Interviewer: The target is an ASCH domain-containing protein, or possibly one domain of it, from a Candidatus Aenigmatarchaeota archaeon, and the binder is a nanobody.

Target sequence: MRRLFLKQKYLNYILEGKKTLEGRVGYDNIRRFKIGDYVYLNGKYKAQIVGIRKYSTFAEALSEENYKLLIPDANSIKEAIEVYNNLYPLWKQKNFGVYIFEIKYPV

Starting nanobody: QVQLVESGGGLAKPGGSLRLSCVATGTISRIQFMGWYRQAPGKDRELVAEISSSGDIIYADSVKGRFTISRDDAKNAVYLQMSDLKSEDTAVYYCNINDLEELPIHYDFIEYWGQGTRVTVSS

Modelled complex:
């Protein structure tokens, strides 16, 4: 069973259709996702991975992706990049890579 | 660092029983999932059983009704009681633990694996 866990606020954005992208660094479990895989958000809500895009950093990713679909409550690309840089220092991003998942919910 | 120590493997006869144990040592914050995987010669590693911190359990179809998984959070341990063993249960059994790292907007899994314990079932 594949799972992703989010804080409730960001899970709610997905359930409400405001968030369709999820950003992670490429730890082993993240690298195993494939397009078409089903994922259970917080172990409960069935969703589907419909896109996977890879970048070297979140700054690069957010120059290509719609930041509102990742962090709906951010007010700028700069703010969204700062959110991810606080989660993952630059060395983690470069060493593991940045993965942007496109999530379809409901399925 | 986290280390997993597995024990309880060995030789069994068909219809016999074995009990596998796995104890996690080191700095551990919050173990969400504990489980057992197995790998027979020439096959891919497959899930045998998994138990969550809330007690939800998943078994592979091939072991349902014969194997029982349990966990002891005070000891950071997970157990697999194997009964009615069959030759097709012969494999190296690996303990797997997922520690859930809390971050500001989501959680990451930190995954740990044991070195494996061999189970051989032969007549």
């Amino acid at each position: 069973m594949r799972r992703l866990f989010l804080k409730q606020k960001y899970l709610n954005y997905i359930l409400e259709g405001k968030k369709t992208l999820e950003g992670r660094v490429g730890y082993d479990n993240i690298r195993r996702f494939k397009i078409g895989d089903y994922v259970y958000l917080n172990g409960k809500y069935k969703a589907q991975i419909v896109g996977i895009r890879k970048y070297s950093t979140f700054a690069e990713a957010l120059s290509e992706e719609n930041y509102k679909l990742l962090i709906p409550d951010a007010n700028s690309i700069k703010e969204a990049i700062e959110v991810y840089n606080n989660l993952y220092p630059l060395w983690k991003q470069k060493n593991f890579g940045v993965y942007i998942f496109e999530i379809k919910y409901p399925v | 660092q986290v280390q997993l120590v597995e024990s309880g493997g060995g030789l069994a006869k068909p219809g016999g029983s074995l009990r596998l144990s796995c104890v996690a040592t080191g700095t551990i914050s919050r173990i969400q999932f504990m489980g057992w995987y197995r790998q027979a010669p020439g096959k891919d590693r497959e899930l045998v059983a998994e138990i969550s911190s809330s007690g939800d359990i998943i078994y592979a179809d091939s072991v349902k009704g014969r194997f029982t998984i349990s966990r002891d959070d005070a000891k950071n341990a997970v157990y697999l009681q194997m009964s009615d063993l069959k030759s097709e249960d012969t494999a190296v059994y690996y303990c797997n633990i997922n520690d859930l790292e809390e971050l500001p907007i989501h959680y990451d899994f930190i995954e740990y694996w044991g070195q494996g314990t061999r189970v051989t079932v032969s007549s």

What is the site like?

Designer: It includes the target's stretch from R3 to K7, the strand bearing R24, nearby Y27 and R32, and a largely hydrophobic patch of Y10, V83, Y84, L87 and Y88. The nanobody meets it mainly through CDR3. Numbering is sequential along each chain and follows no antibody scheme. All structures and binding effects here, however plausible, are computed rather than measured.

Interviewer: Call the best design so far the parent. Is I105->Y, in CDR3, predicted to let the binder engage the target more strongly?

Designer: No, far less strongly. The parent's I105 nestles against the target's Y10, V83, Y84 and L87, and their backbones hydrogen-bond at the target's K7. Tyrosine yields no reliable pose, perhaps because its ring is too bulky there.

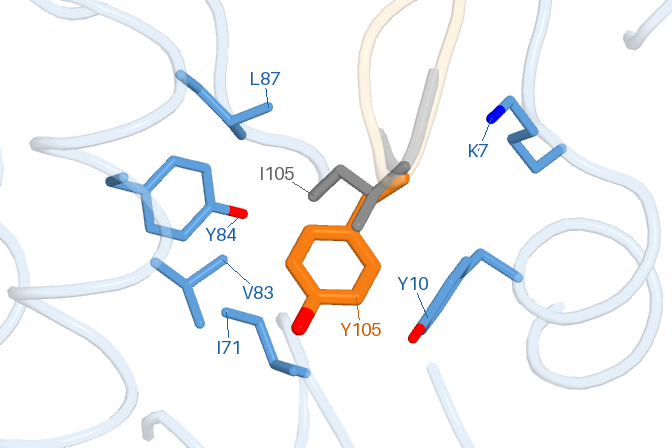
I105->Y near the target's K7, Y10, V83, Y84 and L87, with the old side chain gray, the new one orange and target residues blue. The close-ups each come from a single predicted structure, whose polar contacts are dashed; some don't hold up in repeat predictions, and the text doesn't count them.

Interviewer: Is E50->W, in CDR2, expected to improve binding, or is it a liability?

Designer: It's a predicted liability. E50 forms a salt bridge with the target's R3, which uncharged tryptophan cannot replace, and the binder's placement becomes uncertain.

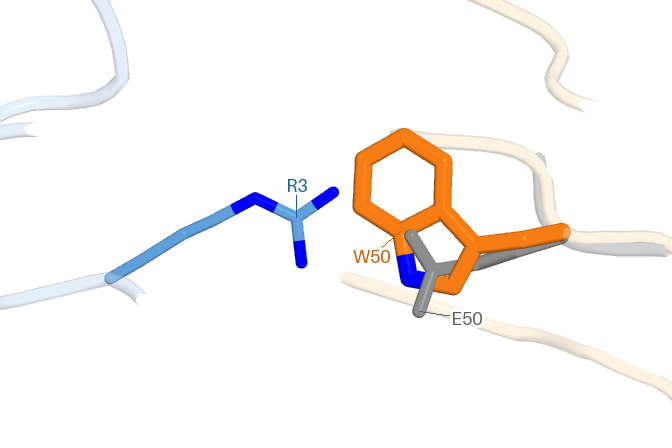
E50->W near the target's R3, with the variant laid onto the parent's pose.

Interviewer: What happens to predicted affinity when L100->M is introduced into CDR3?

Designer: Predicted affinity rises, and this design becomes the parent. Neither side chain touches the target steadily, though the binder's L103 now leans on the target's L87. Flexible methionine may help the loop settle indirectly.

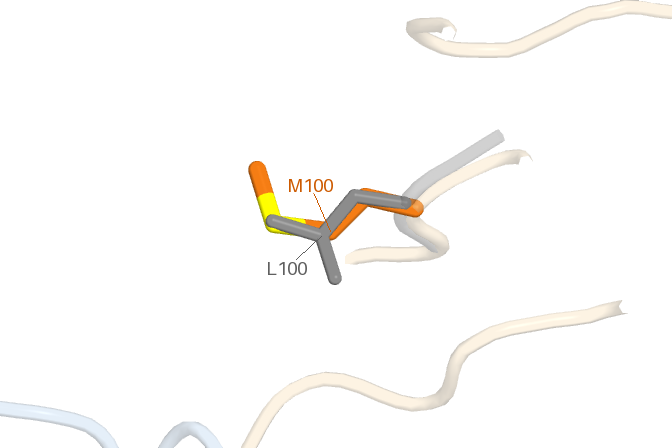
L100->M, with no target residue close enough to be drawn.

Interviewer: How do I105->T, Y107->F and D108->E together change computed affinity?

Designer: They probably lower it greatly. In the parent, I105 sits in the hydrophobic patch, Y107 lies along the target's F5, L6 and K7, and D108 pairs with its R24. The replacements shrink one side chain, remove a hydroxyl and lengthen an acid. No dependable pose emerges, and none can be blamed individually.

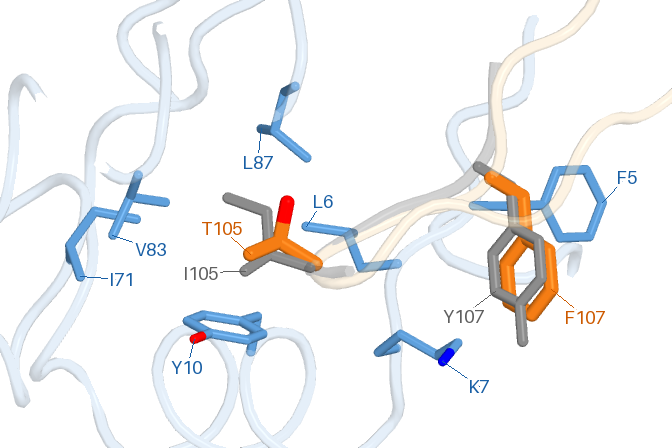
I105->T and Y107->F near the target's F5, L6, K7, Y10, V83 and L87.

Interviewer: Will E102->R, in CDR3, make the modelled binder engage more strongly?

Designer: No, much less strongly in the prediction. E102 rests against the target's K7 and forms a salt bridge with it. Arginine presumably turns that attraction into repulsion, and the binder finds no clear position.

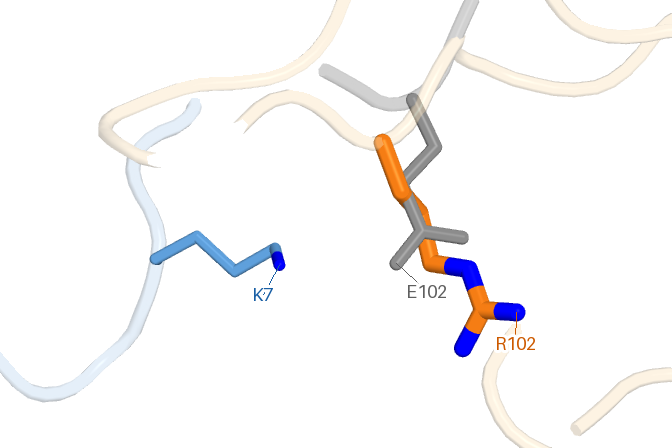
E102->R near the target's K7.

Interviewer: Does D108->Y alone improve predicted binding, or is it a liability?

Designer: It's a severe predicted liability. Besides its salt bridge to the target's R24, D108 touches Y27 and Y88 and hydrogen-bonds to the latter. Tyrosine gives no trustworthy pose, suggesting that this spot suits a compact acid.

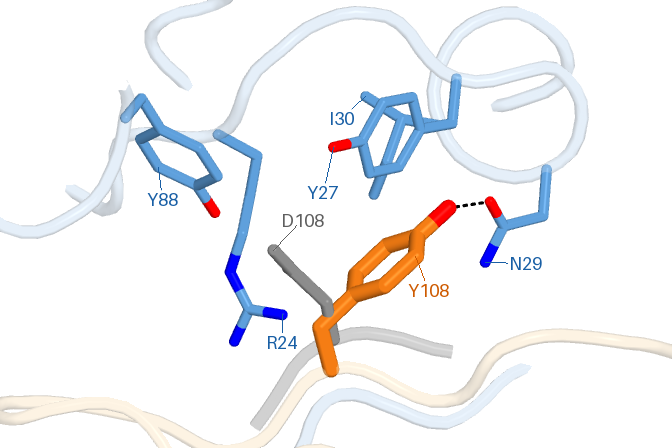
D108->Y near the target's R24, Y27, N29 and Y88.

Interviewer: What happens to computed affinity with F109->L in CDR3?

Designer: Computed affinity rises, making this the new parent. Leucine keeps phenylalanine's contact with the target's F5, and the binder's M100 now reaches F5 too. The smaller side chain may let them share that ring.

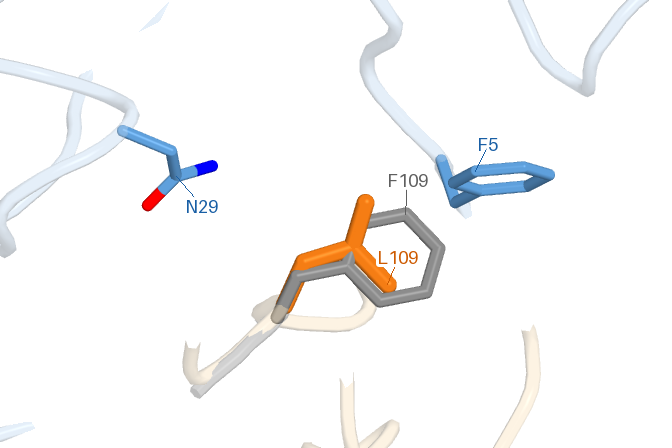
F109->L near the target's F5 and N29.

Interviewer: How does L103->P, in the same loop, change predicted affinity?

Designer: It probably lowers it sharply. L103 touches the target's L87 and Y88, and its backbone hydrogen-bonds to K7. Proline leaves the pose unresolved, possibly because its ring forces the backbone into an unsuitable shape.

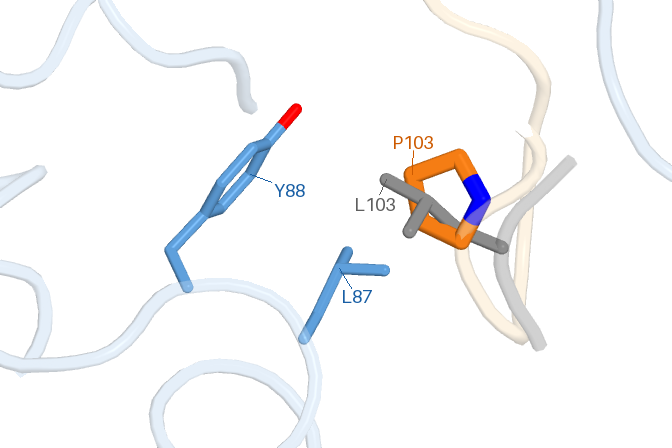
L103->P near the target's L87 and Y88.

Interviewer: Is L103->W expected to let the binder engage more strongly?

Designer: No, about as strongly, so the parent stays. Tryptophan keeps the target's L87 but gives up Y88 and the bond to K7. The binder's P104 leaves L87, while its H106 trades the target's L6 for L87. Apparently the lost contacts are dispensable.

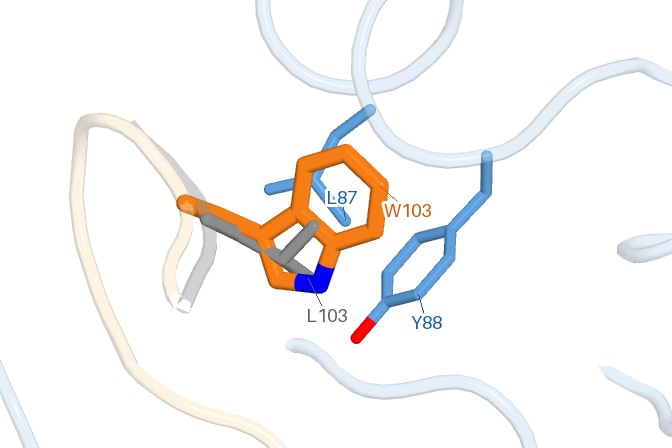
L103->W near the target's L87 and Y88.

Interviewer: Does I110->Q, in CDR3, help modelled binding, or is it a liability?

Designer: It's a major predicted liability. Both side chains touch the target's Y27, but the binder's L103 loses L87. Polar glutamine may cover the aromatic ring less well than isoleucine, though the contacts hardly explain so large a drop.

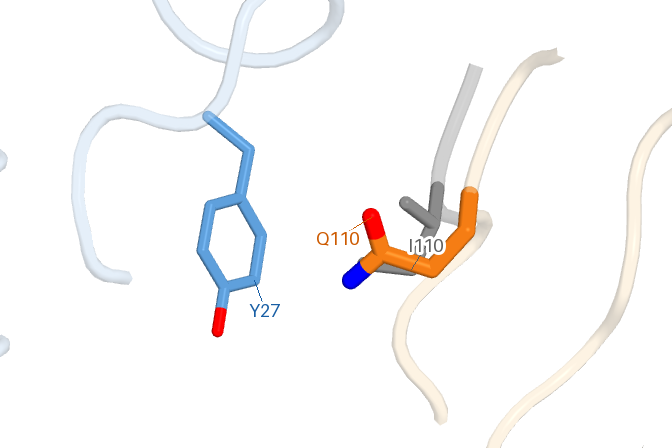
I110->Q near the target's Y27.

Interviewer: What happens to predicted affinity when I28->F and S29->D in CDR1 come with L103->H?

Designer: Predicted affinity rises, and the parent takes all three. Neither CDR1 position makes lasting target contact, before or after. H103 keeps the target's L87 and drops Y88 and K7, with the binder's P104 and H106 shifting as they do with tryptophan. These contacts don't explain the gain, and no single replacement can take credit.

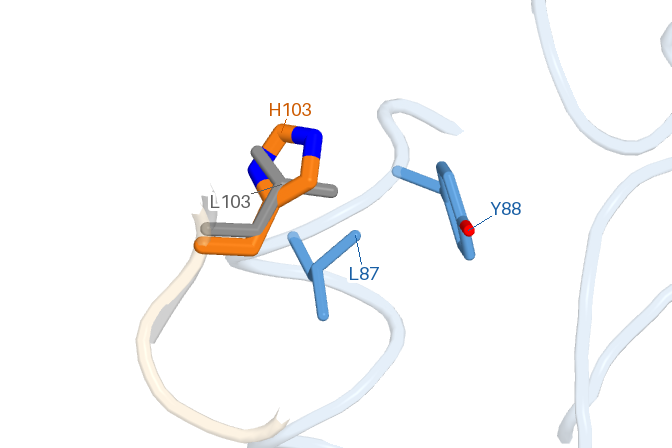
L103->H near the target's L87 and Y88.

Interviewer: How does F33->D, in CDR1, change computed affinity?

Designer: It probably lowers it. F33 lies against the target's R3 and F5. Aspartate gains a salt bridge to R3, but the binder's E50 loses its own, and L109 loses F5. The design seems merely to swap acids at R3 while sacrificing hydrophobic contact.

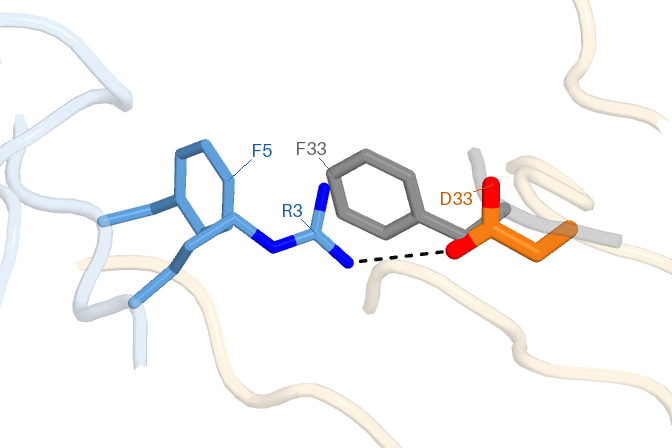
F33->D near the target's R3 and F5.

Interviewer: On this parent, is I105->Y predicted to give stronger engagement?

Designer: No, weaker. This time there is a pose: tyrosine keeps the backbone bond to the target's K7 and touches Y10 and V83, but loses Y84 and L87. The flat ring appears to fit less well than branched isoleucine.

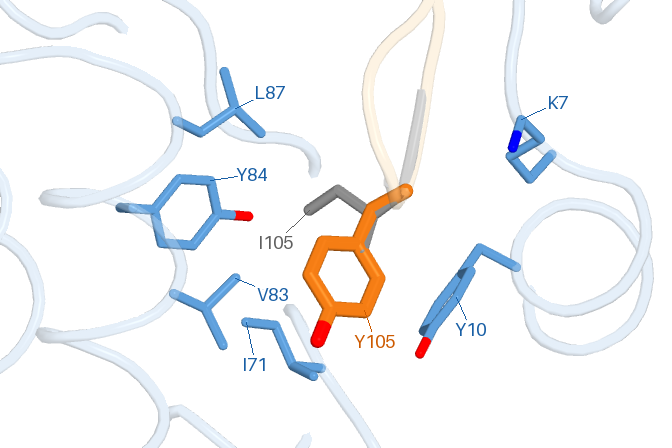
I105->Y near the target's K7, Y10, V83, Y84 and L87.

Interviewer: Is L109->V expected to improve binding, or is it a liability?

Designer: It's a predicted liability. Valine still touches the target's F5, so the contacts offer no clear reason. Being shorter than leucine, it may fit less snugly.

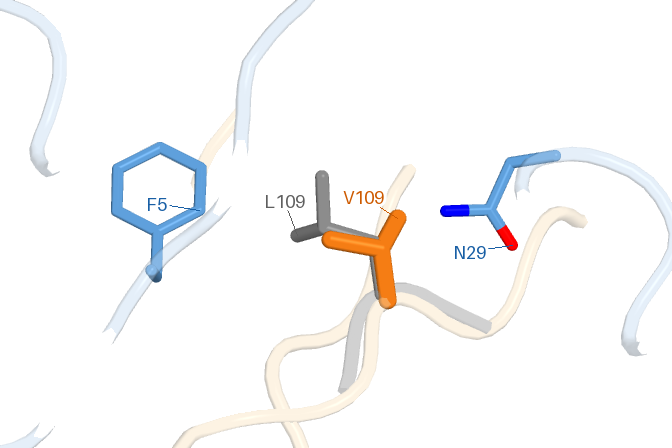
L109->V near the target's F5 and N29.

Interviewer: What happens to modelled affinity with H106->W in CDR3?

Designer: Modelled affinity falls steeply. H106 sits against the target's R24, L87 and Y88, and hydrogen-bonds to Y88. Tryptophan keeps only L87 of these and picks up L6 and Y84, while the binder's I105 loses Y84. The larger ring seems to abandon a polar anchor and crowd its neighbor.

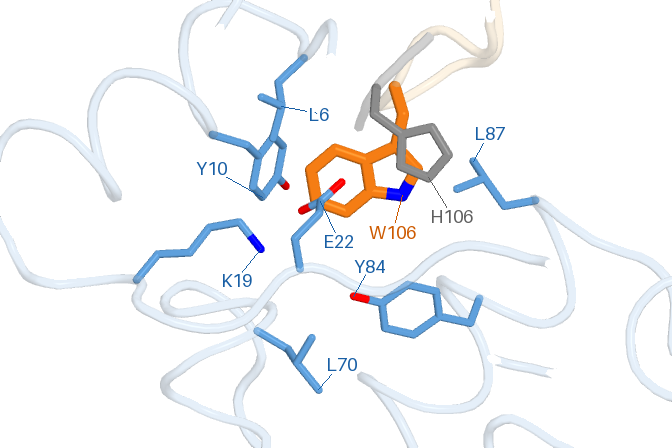
H106->W near the target's L6, Y10, E22, Y84 and L87.

Interviewer: How does L109->T change predicted affinity?

Designer: It probably lowers it. Where leucine rests on the target's F5, threonine only grazes F5, Y27 and N29. The binder's E111 gains contact with N29, but that apparently cannot offset a short, polar side chain beside F5.

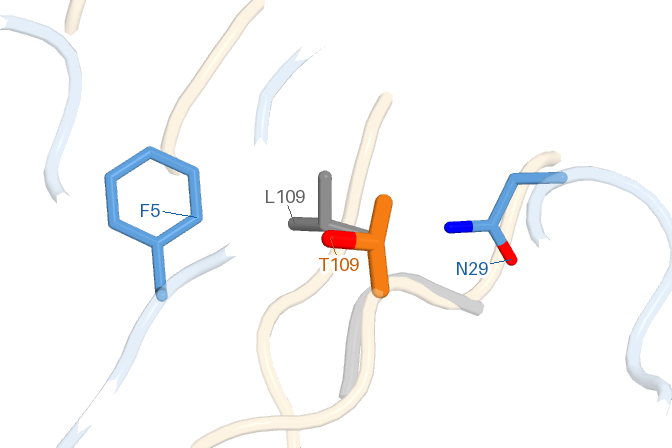
L109->T near the target's F5 and N29.

Interviewer: Will I105->W let the binder engage more strongly in the model?

Designer: No, less strongly, by prediction. Tryptophan keeps the backbone bond to the target's K7 and contact with Y10, V83 and Y84. It adds a hydrogen bond to Y10 and reaches I71 and A80, but loses L87, as tyrosine does. Fit seems to matter more here than reach.

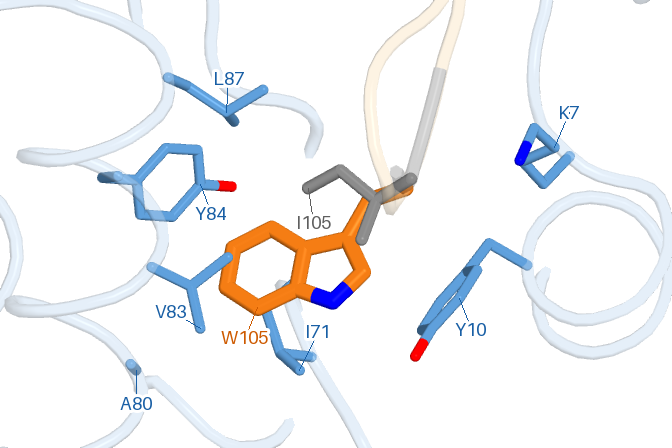
I105->W near the target's K7, Y10, I71, A80, V83, Y84 and L87.

Interviewer: Do E50->Y, P104->Y and D108->L together improve computed binding, or are they a liability?

Designer: They're a severe predicted liability. The parent's P104 only brushes the target's K7 and Y10, but E50 and D108 pair with its R3 and R24. The design has no credible pose. Losing both acids is a plausible cause, though the effects can't be separated.

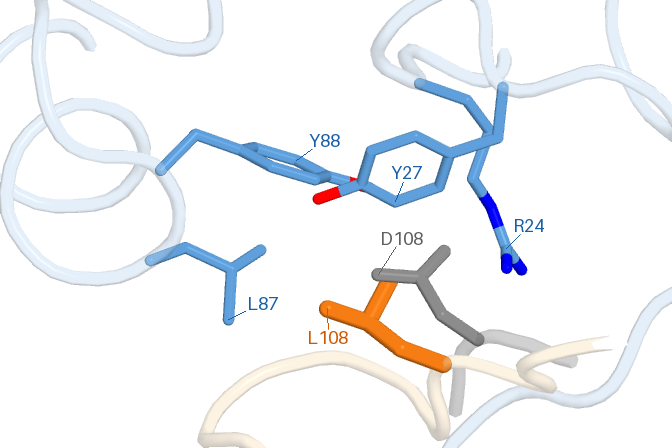
D108->L near the target's R24, Y27, L87 and Y88.

Interviewer: Which design is best overall?

Designer: The one carrying I28->F, S29->D, L100->M, L103->H and F109->L. It is predicted to bind far better than the start, with a confidently modelled interface.

Final nanobody: QVQLVESGGGLAKPGGSLRLSCVATGTFDRIQFMGWYRQAPGKDRELVAEISSSGDIIYADSVKGRFTISRDDAKNAVYLQMSDLKSEDTAVYYCNINDMEEHPIHYDLIEYWGQGTRVTVSS

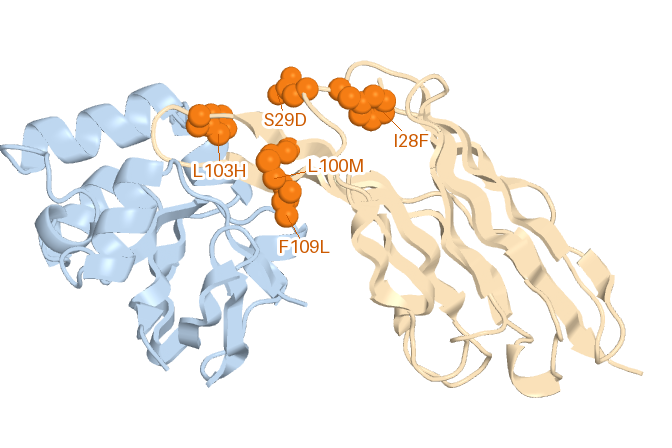
The whole final complex, with the target pale blue, the binder pale orange and side chains that differ from the start as orange spheres.

Interviewer: What does this target want from a binder?

Designer: The predictions favor acids facing its positive charges: the binder's E50 at R3, E102 at K7 and D108 at R24. The binder's E111 also pairs with the target's R32, though it goes untested.

They favor a CDR3 whose backbone hydrogen-bonds to the target's K7 through I105, and to its F5 and R24 through Y107. Among the side chains tried, position 105 prefers isoleucine for the hydrophobic patch, and 106 prefers histidine, which bonds to the target's Y88. The target's F5 is best covered by the binder's F33, M100 and L109, and its Y27 suits hydrophobic I110. Binder position 103 is more forgiving, accepting leucine, tryptophan or, alongside the CDR1 replacements, histidine.

The predictions argue against removing or reversing the acids at 50, 102 and 108, large aromatics at 105, tryptophan at 106, proline at 103, short side chains at 109, and polar replacements at 33 or 110.